# Antibody Fv design against late endosomal/lysosomal adaptor and MAPK and MTOR activator 4 from Anaeramoeba flamelloides

Target sequence: MTDWLNESVVKHQSGYLILDKESGKIERASGELEKNKEEIASILYKMTQEVNGFISSLSEDFKRIEVNVGKKTFLIATNSEKIIVIQKK

Starting Fv, numbered sequentially along each chain: VH: EVQLVESGGGLVQPGGSLRLSCAASGFTISDYRIHWVRQAPGKGLEWVASIDQDYGTISYADSVKGRFTISADTSKNTAYLQMNSLRAEDTAVYYCARELGLTIIGKRGTYTINRFYWGQGTLVTVSS VL: DIQMTQSPSSLSASVGDRVTITCRASQSIGNSLAWYQQKPGKAPKLLIYSASSLASGVPSRFSGSRSGTDFTLTISSLQPEDFATYYCQQYYSYPWTFGQGTKVEIK

Here is the predicted structure of the unmutated complex.
Amino acid sequence: MTDWLNESVVKHQSGYLILDKESGKIERASGELEKNKEEIASILYKMTQEVNGFISSLSEDFKRIEVNVGKKTFLIATNSEKIIVIQKK
Amino acid sequence: EVQLVESGGGLVQPGGSLRLSCAASGFTISDYRIHWVRQAPGKGLEWVASIDQDYGTISYADSVKGRFTISADTSKNTAYLQMNSLRAEDTAVYYCARELGLTIIGKRGTYTINRFYWGQGTLVTVSS
Amino acid sequence: DIQMTQSPSSLSASVGDRVTITCRASQSIGNSLAWYQQKPGKAPKLLIYSASSLASGVPSRFSGSRSGTDFTLTISSLQPEDFATYYCQQYYSYPWTFGQGTKVEIK
């Protein structure tokens, strides 16, 4: 699930969010993602739920979602309890 | 909530011009690829034009190339379709649509999802 | 350009019937196919994306499948609200192309 969270990814981020997987509530926000964190968290939570439906239909398990919104890139991963969102530099 | 509202349609004579607007709310229009798709009365759907403002990519269907211009104004959160040299066959309901692509890295491969959200349409009638 | 050949052009069925609509691509498009429902006077509504994935809020009686370049939309038990015209669309490459549509009428 978090195998892709290597040292390089962690060092080259400009912000992050940690959300509760069940509720979507923000547990932690840092960096550029502190701005508009509630709006961003809501959008990414809903997006993650849709992706889980898609991936389940393929009998697949996802490692991460990469999303480009404008010039910003977000990486999203989950474990059993959390959704982890990283904004790349 | 995400909304796309088209406007600017109406009755115009052949050879005339119209500008359609696609006003976005609930998202920033420049962050997404925007499309115009039309549907002539009683007919199927036809793609017209696309813009990705961040990458500078603009594409047109051959049927409109040279006559129509797609653009966007980020300050007004609105996309436009400028239609010149209109013909009777341009008569249609014009929809704008938002596209977002997602890349999913799975254990067995990489997958792409494209999500589309459509407006309600605006009618253009080209008739003498 | 990629041509999408949709069939049938229309059909009539009773509530509860299983309805199948097909769409064939003139060349490989992978899974880059969507299905739309359109009711009179309304914009198209996305039903299926990536050939087989159900869009949010769409009833589970709708499903999609692929065999090579042949794609199928199935309604397992037709309901009165399913009266509509259905379109397939490839989004593999520009120009985007749509099937001609299938009008489903409820007897």
């Amino acid at each position: 699930m978090t195998d892709w969270l290597n040292e390089s990814v962690v060092k080259h981020q400009s912000g992050y969010l940690i959300l509760d997987k069940e509720s979507g509530k923000i547990e932690r926000a840092s960096g550029e993602l502190e701005k508009n964190k509630e709006e961003i968290a809501s959008i990414l939570y809903k997006m993650t739920q849709e992706v889980n439906g898609f991936i389940s239909s393929l009998s697949e398990d996802f490692k991460r979602i990469e999303v480009n919104v404008g010039k910003k890139t977000f990486l999203i991963a989950t474990n059993s309890e959390k959704i982890i969102v990283i904004q790349k530099k | 909530e995400v909304q796309l509202v088209e406007s600017g349609g109406g009755l115009v004579q052949p050879g005339g011009s119209l500008r359609l607007s696609c006003a976005a709310s609930g998202f920033t229009i420049s962050d997404y690829r925007i499309h115009w798709v039309r549907q002539a009365p009683g007919k199927g759907l036809e793609w017209v034009a696309s813009i990705d403002q961040d990458y500078g990519t603009i594409s047109y269907a051959d049927s409109v190339k040279g006559r129509f211009t797609i653009s966007a104004d980020t300050s007004k959160n609105t996309a436009y379709l400028q239609m010149n040299s209109l013909r009777a066959e341009d008569t249609a309901v014009y929809y704008c649509a938002r596209e977002l692509g997602l890349t999913i890295i799975g254990k067995r491969g990489t997958y792409t999802i494209n999500r589309f959200y459509w407006g309600q349409g605006t009618l253009v009638t080209v008739s003498s | 350009d990629i041509q999408m050949t949709q069939s049938p052009s229309s059909l009539s069925a009773s509530v509860g019937d299983r309805v199948t609509i097909t769409c064939r691509a003139s060349q490989s498009i992978g899974n880059s196919l969507a299905w739309y429902q359109q009711k009179p006077g309304k914009a198209p509504k996305l039903l299926i994306y990536s050939a087989s994935s159900l869009a949010s809020g769409v009833p589970s009686r709708f499903s999609g499948s692929r065999s090579g370049t042949d794609f199928t939309l199935t309604i397992s038990s037709l309901q009165p609200e399913d009266f509509a015209t259905y379109y397939c669309q490839q989004y593999y490459s520009y120009p985007w192309t749509f099937g001609q549509g299938t009008k489903v009428e409820i007897k």

All structures and binding effects described here were predicted computationally, not measured.

## Trial 1

Heavy-chain D54S changed a CDR-H2 aspartate that lay against target loop residue G70. The modelled interface improved, and the variant became the incumbent. Serine kept the contact with G70, while heavy-chain R115 stopped packing against target E50. A small, neutral side chain may suit this loop better, although the contacts did not explain the gain.

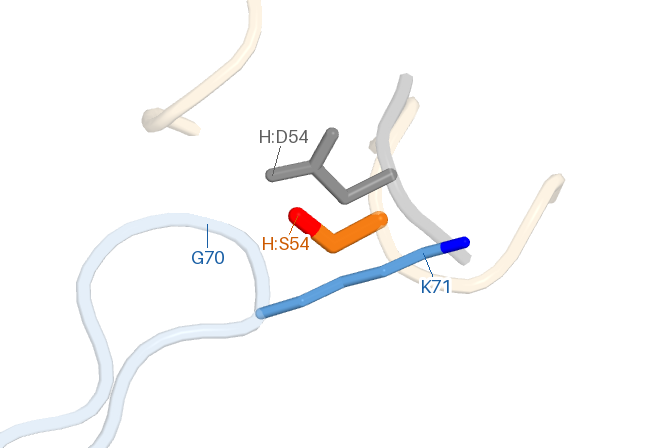
Heavy-chain D54S beside target G70 and K71, with the old side chain in gray, the new one in orange and target residues in blue. The close-ups each come from a single predicted structure, whose polar contacts are dashed; the text follows the consensus of the predictions, so the two can differ.

## Trial 2

Heavy-chain Y32F+Y111R replaced a CDR-H1 tyrosine that grazed target V69 and a CDR-H3 tyrosine that covered F54, I55 and L58 and hydrogen-bonded to E60. The pair scored below the incumbent and was discarded. F32 made no lasting contact, and R111 only brushed target L58. Removing a ring from this hydrophobic patch was a plausible cause, but the edits were not separated here.

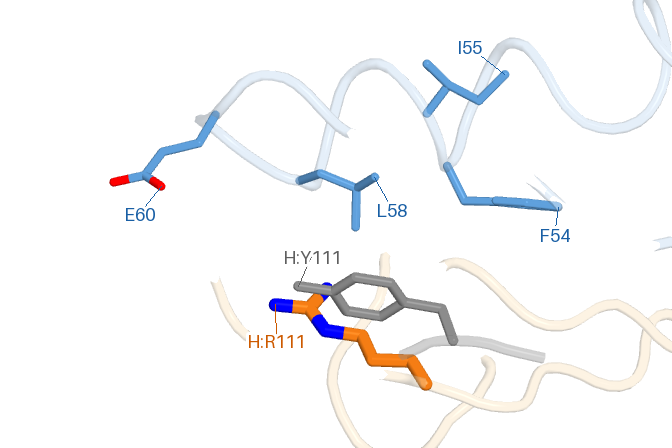
Heavy-chain Y111R with target F54, I55, L58 and E60.

## Trial 3

Heavy-chain L102F+G106S+R115I altered CDR-H3. L102 had packed against target M47 and V67, G106 had skimmed target E60 to K63, and R115 had formed a salt bridge with E50. Predicted affinity was higher, and all three edits were carried forward.

F102 additionally reached target V51 and I65, spanning the hydrophobic groove between helix and strand. S106 settled against target L58 and D61, and I115 packed against E50 without the salt bridge. Fuller packing probably contributed, though no single edit could be credited.

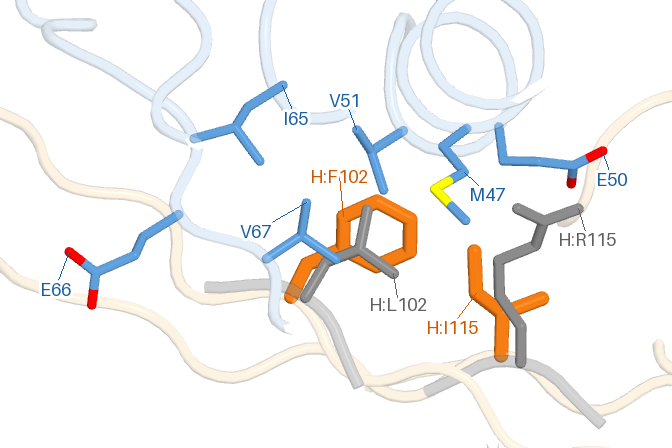
Heavy-chain L102F+R115I with target M47, E50, V51, I65, E66 and V67.

## Trial 4

Heavy-chain Y117G removed the side chain of a tyrosine at the base of CDR-H3 that only lightly touched target E50. The modelled interface deteriorated sharply, and the edit was rejected. No reliable binding mode emerged. So faint a contact could hardly explain this, which suggested that the ring supported the loop or that glycine made its base too flexible.

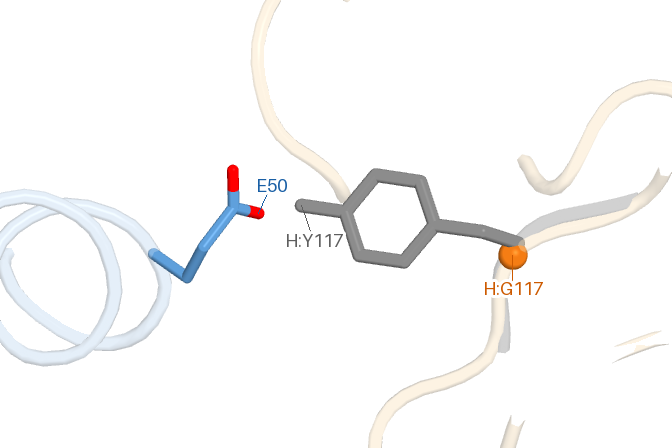
Heavy-chain Y117G near target E50, with the variant superimposed on the earlier design's pose.

## Trial 5

Heavy-chain F102W enlarged the ring that sat among target M47, V51, I65 and V67. This variant underperformed the incumbent in silico, so phenylalanine stayed. Tryptophan reached the same residues, while light-chain S53 gained contact with target F54 and heavy-chain I115 lost E50. The groove may already have been filled, so that extra bulk merely disturbed the surrounding fit.

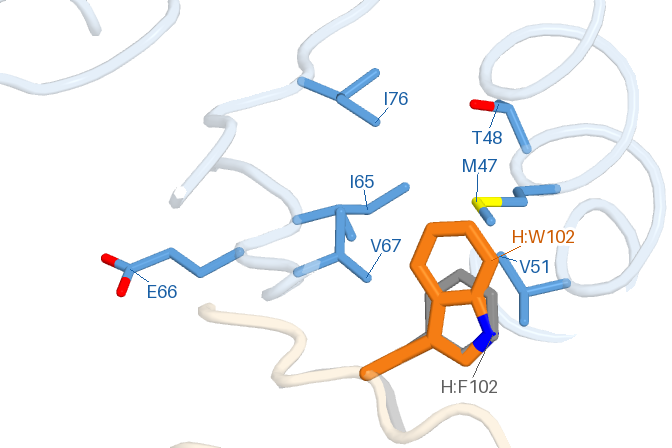
Heavy-chain F102W among target M47, V51, I65, V67 and their neighbours.

## Trial 6

Heavy-chain Y111R was tested alone, replacing a ring that now rested on target F54 and L58. The edit was expected to reduce affinity and was not kept. Arginine found no stable partner, and heavy-chain F102, S106 and I113 lost their respective contacts with target M47, L58 and V51. A flexible, charged side chain apparently made a poor cover for this hydrophobic stretch of helix.

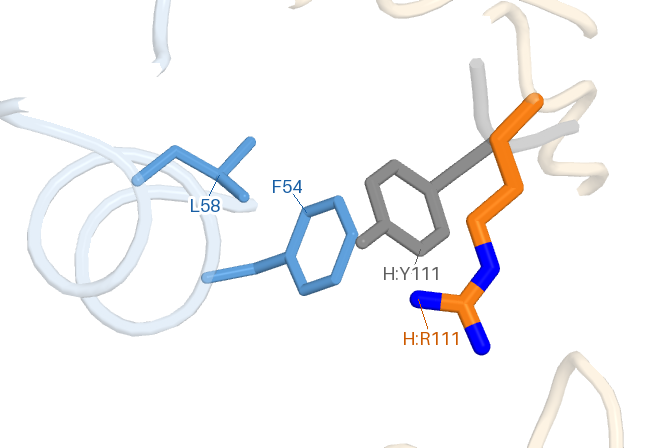
Heavy-chain Y111R beside target F54 and L58.

## Trial 7

Heavy-chain T103I changed a CDR-H3 residue whose backbone hydrogen-bonded to that of target strand residue E66. Predicted affinity was essentially unchanged, and the incumbent was retained. Isoleucine preserved the bond and added no contact. Both residues are β-branched and suit an extended backbone, which probably mattered more here than polarity.

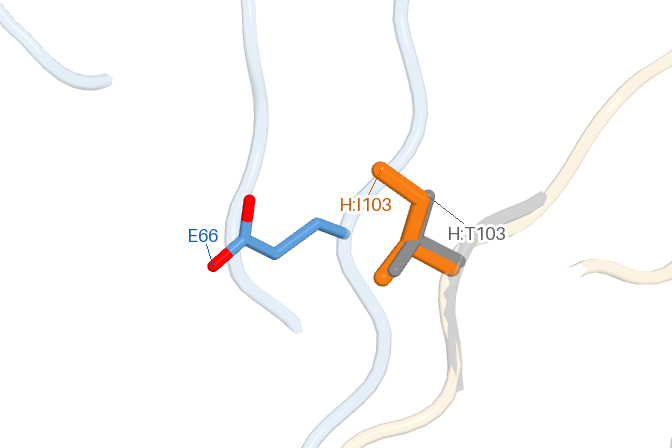
Heavy-chain T103I beside target E66.

## Trial 8

Heavy-chain T103H+I105A+S106R edited the segment running along the target strand. T103 had paired with the backbone of target E66, and S106 had touched L58 and D61. I105 had made backbone hydrogen bonds with target K63 and R64 while packing against both and E66.

The combination scored far below the incumbent and was dropped. It could not be placed on the target with confidence. Losing the β-branched residues may have weakened the pairing, or arginine may have crowded position 106, but their effects could not be distinguished.

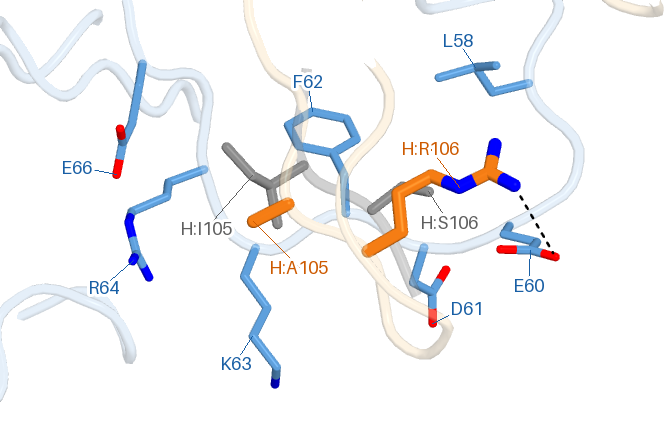
Heavy-chain I105A+S106R with target L58, E60 to R64, and E66.

## Trial 9

Heavy-chain R98Y replaced an arginine at the start of CDR-H3 that had no persistent contact with the target. The variant outperformed the incumbent in silico and took its place. Y98 packed against I43 on the target helix. Heavy-chain V2 also met I43, F27 reached target E39 and Y117 reached K46, although heavy-chain I113 lost target V51. An uncharged ring probably let this side of the antibody close around the hydrophobic I43.

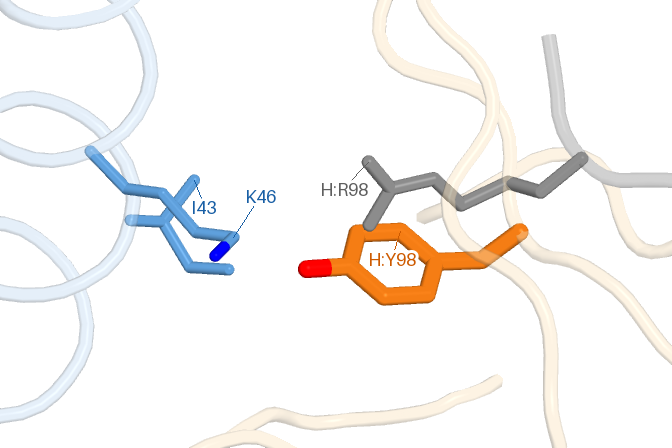
Heavy-chain R98Y with target I43 and K46.

## Trial 10

In heavy-chain Y32G+Y55F+S106R, the outgoing Y32 had packed against target I43 and V69, Y55 had grazed G70 and K71, and S106 had rested on L58. Predicted affinity was much lower, leaving the incumbent in place. The binding mode became too uncertain to assign contacts. Removal of the Y32 ring was one possible cause. Another was S106R, shared with the similarly affected trial 8, although it was never tested alone.

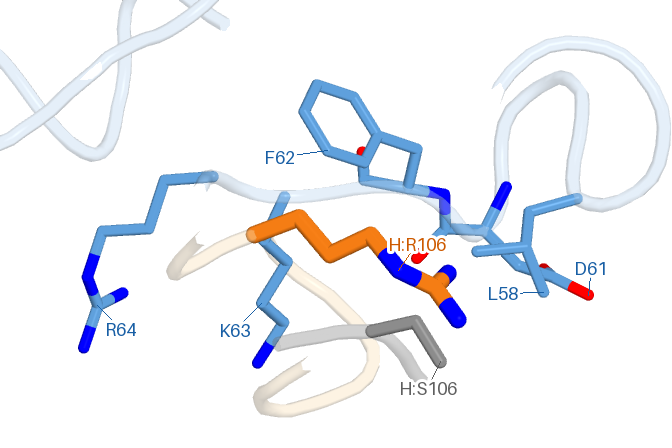
Heavy-chain S106R near target L58 and D61 to R64, with the variant overlaid on the earlier design's pose.

## Trial 11

Heavy-chain D31M replaced a CDR-H1 aspartate that packed against target V69 and G70, hydrogen-bonded to G70 backbone to backbone, and lay near the like-charged E39. The modelled interface deteriorated, and aspartate was retained.

The antibody shifted, with M31 bonding through its backbone to target E39 and packing against E39, I40, I43, V69 and K72. The G70 bond disappeared, as did the contacts of heavy-chain V2 and F27 with target I43. Preserving the original seating apparently mattered more than relieving charge repulsion.

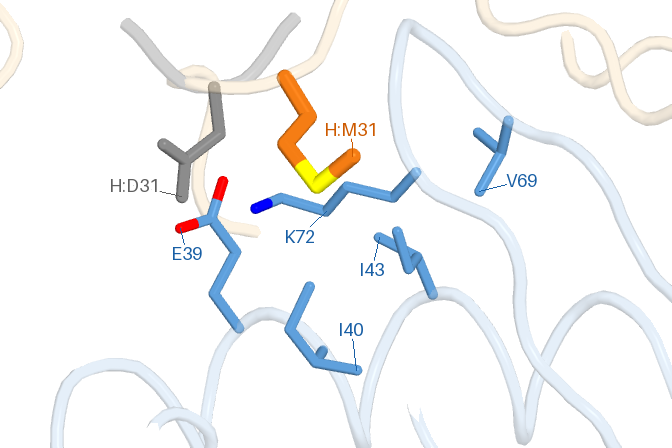
Heavy-chain D31M with target E39, I40, I43, V69 and K72, the old binder being superimposed on the new pose.

## Trial 12

Heavy-chain D31L+I105D combined replacement of the aspartate at target V69 and G70 with replacement of the isoleucine lying along K63, R64 and E66. The pair was expected to reduce affinity greatly and was set aside.

The pose moved again. L31 touched target I43 and V69 but lacked the G70 bond, and heavy-chain V2 and F27 left the helix. D105 lost the strand hydrogen bonds and packing and sat near the negative charge of target E66. Disruption at both ends of the strand probably explained the outcome.

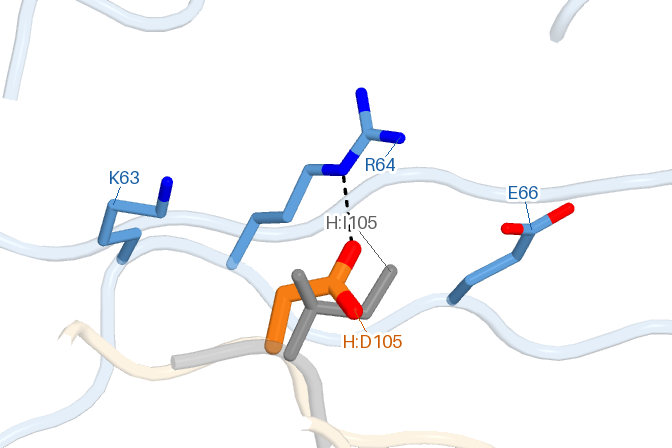
Heavy-chain I105D with target K63, R64 and E66.

## Trial 13

This trial made the edits heavy-chain T112P + light-chain Y49F. T112, in CDR-H3, had no regular target contact, whereas the framework residue Y49 packed against target E50 and V51 and hydrogen-bonded to the E50 backbone. The variant scored above the incumbent and replaced it.

F49 gave up the hydrogen bond and packed against target V51 and F54, while light-chain L46 gained E50 and light-chain S53 gained F54. P112 remained off the interface. A less polar ring may have suited the helix, and proline may have stiffened the loop, but neither effect was isolated.

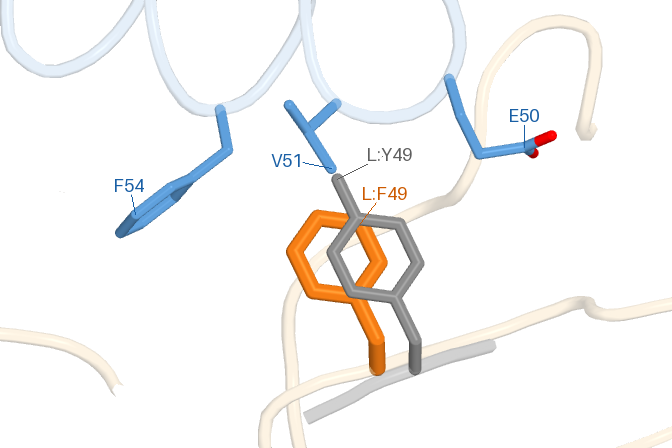
Light-chain Y49F with target E50, V51 and F54.

## Trial 14

Heavy-chain F27N+Y117F changed rings that packed against target I43 and K46, respectively. The pair underperformed by a wide margin in silico and was not adopted. F117 kept target K46 and added I43, but N27 only brushed E39. Heavy-chain D31 also lost its bond to target G70, and Y32 lost V69. Replacing F27 with a small polar residue may have rearranged CDR-H1, although a role for the missing hydroxyl at 117 could not be excluded.

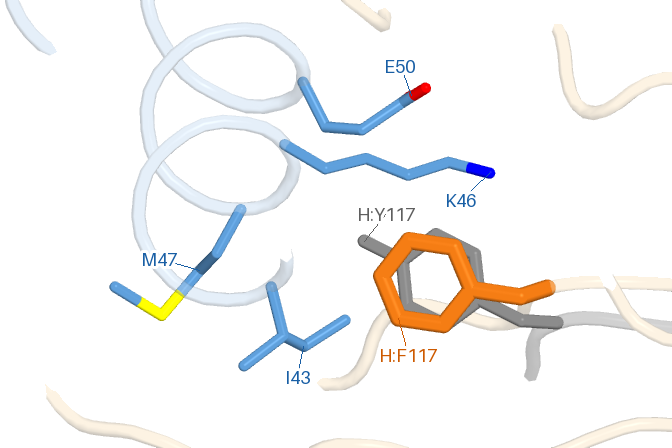
Heavy-chain Y117F with target I43, K46, M47 and E50.

## Trial 15

Heavy-chain G26H+L100I+Y117K replaced a CDR-H1 glycine that skimmed target E39, a CDR-H3 leucine on M47 and V67, and the tyrosine on K46. Predicted affinity was lower, so the incumbent stood.

K117 formed a salt bridge with target E50, but I100 kept only M47 and H26 merely grazed I43. Heavy-chain V2 and Y98 lost target I43, and heavy-chain I104 exchanged target V51 for I65. The new ion pair seemingly did not compensate for the disturbed hydrophobic packing.

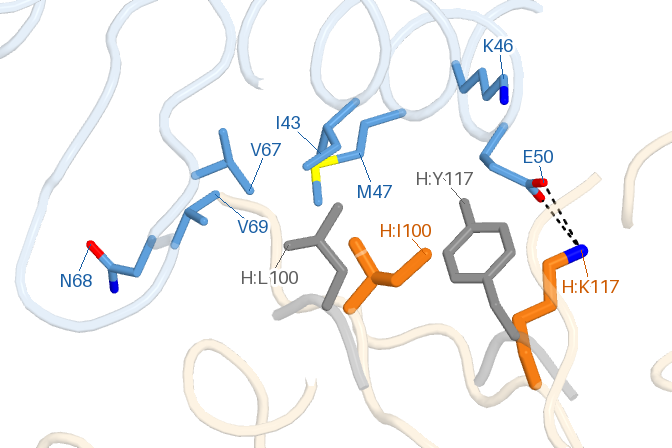
Heavy-chain L100I+Y117K with target I43, K46, M47, E50 and V67 to V69.

## The final design and the target's preferences

The best design arose in trial 13 and carried heavy-chain D54S+R98Y+L102F+G106S+T112P+R115I with light-chain Y49F. It scored far above the starting Fv, and its interface was predicted with confidence.

Final sequence: VH: EVQLVESGGGLVQPGGSLRLSCAASGFTISDYRIHWVRQAPGKGLEWVASIDQSYGTISYADSVKGRFTISADTSKNTAYLQMNSLRAEDTAVYYCAYELGFTIISKRGTYPINIFYWGQGTLVTVSS VL: DIQMTQSPSSLSASVGDRVTITCRASQSIGNSLAWYQQKPGKAPKLLIFSASSLASGVPSRFSGSRSGTDFTLTISSLQPEDFATYYCQQYYSYPWTFGQGTKVEIK

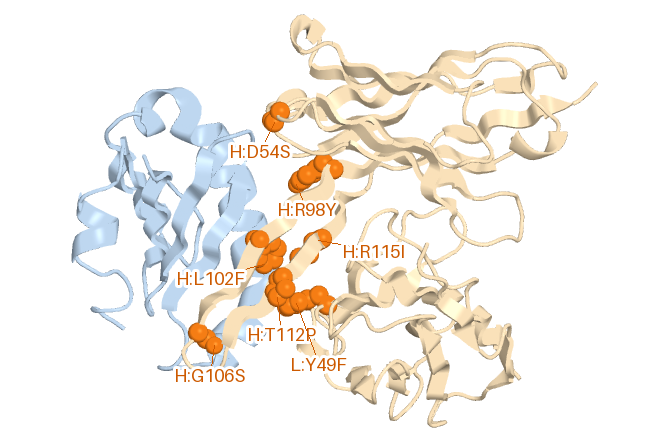
The final complex, with the target in pale blue, the binder in pale orange and side chains that differ from the start as orange spheres.

The predictions favored hydrophobic coverage of the target helix and its adjoining groove. Heavy-chain V2, F27, Y32 and Y98 gathered around target I43. Heavy-chain L100 and F102 covered target M47 and V67, with phenylalanine preferred to tryptophan. Heavy-chain I104 and Y111 and light-chain F49 covered target F54.

They also favored intact backbone hydrogen bonds from heavy-chain T103 and I105 to the target strand and from heavy-chain D31 to target G70. Threonine or isoleucine served at heavy-chain 103, serine suited 54, and the best design kept a small residue at 106 and tyrosine at 117. Heavy-chain R108 formed a salt bridge with target D61, but one with E50 appeared dispensable.

The predictions argued against arginine at heavy-chain 111, glycine at 117 and methionine at 31. Less certainly, because these edits occurred only in combinations, they disfavored arginine at heavy-chain 106, alanine or aspartate at 105, and removal of the rings at 27 and 32.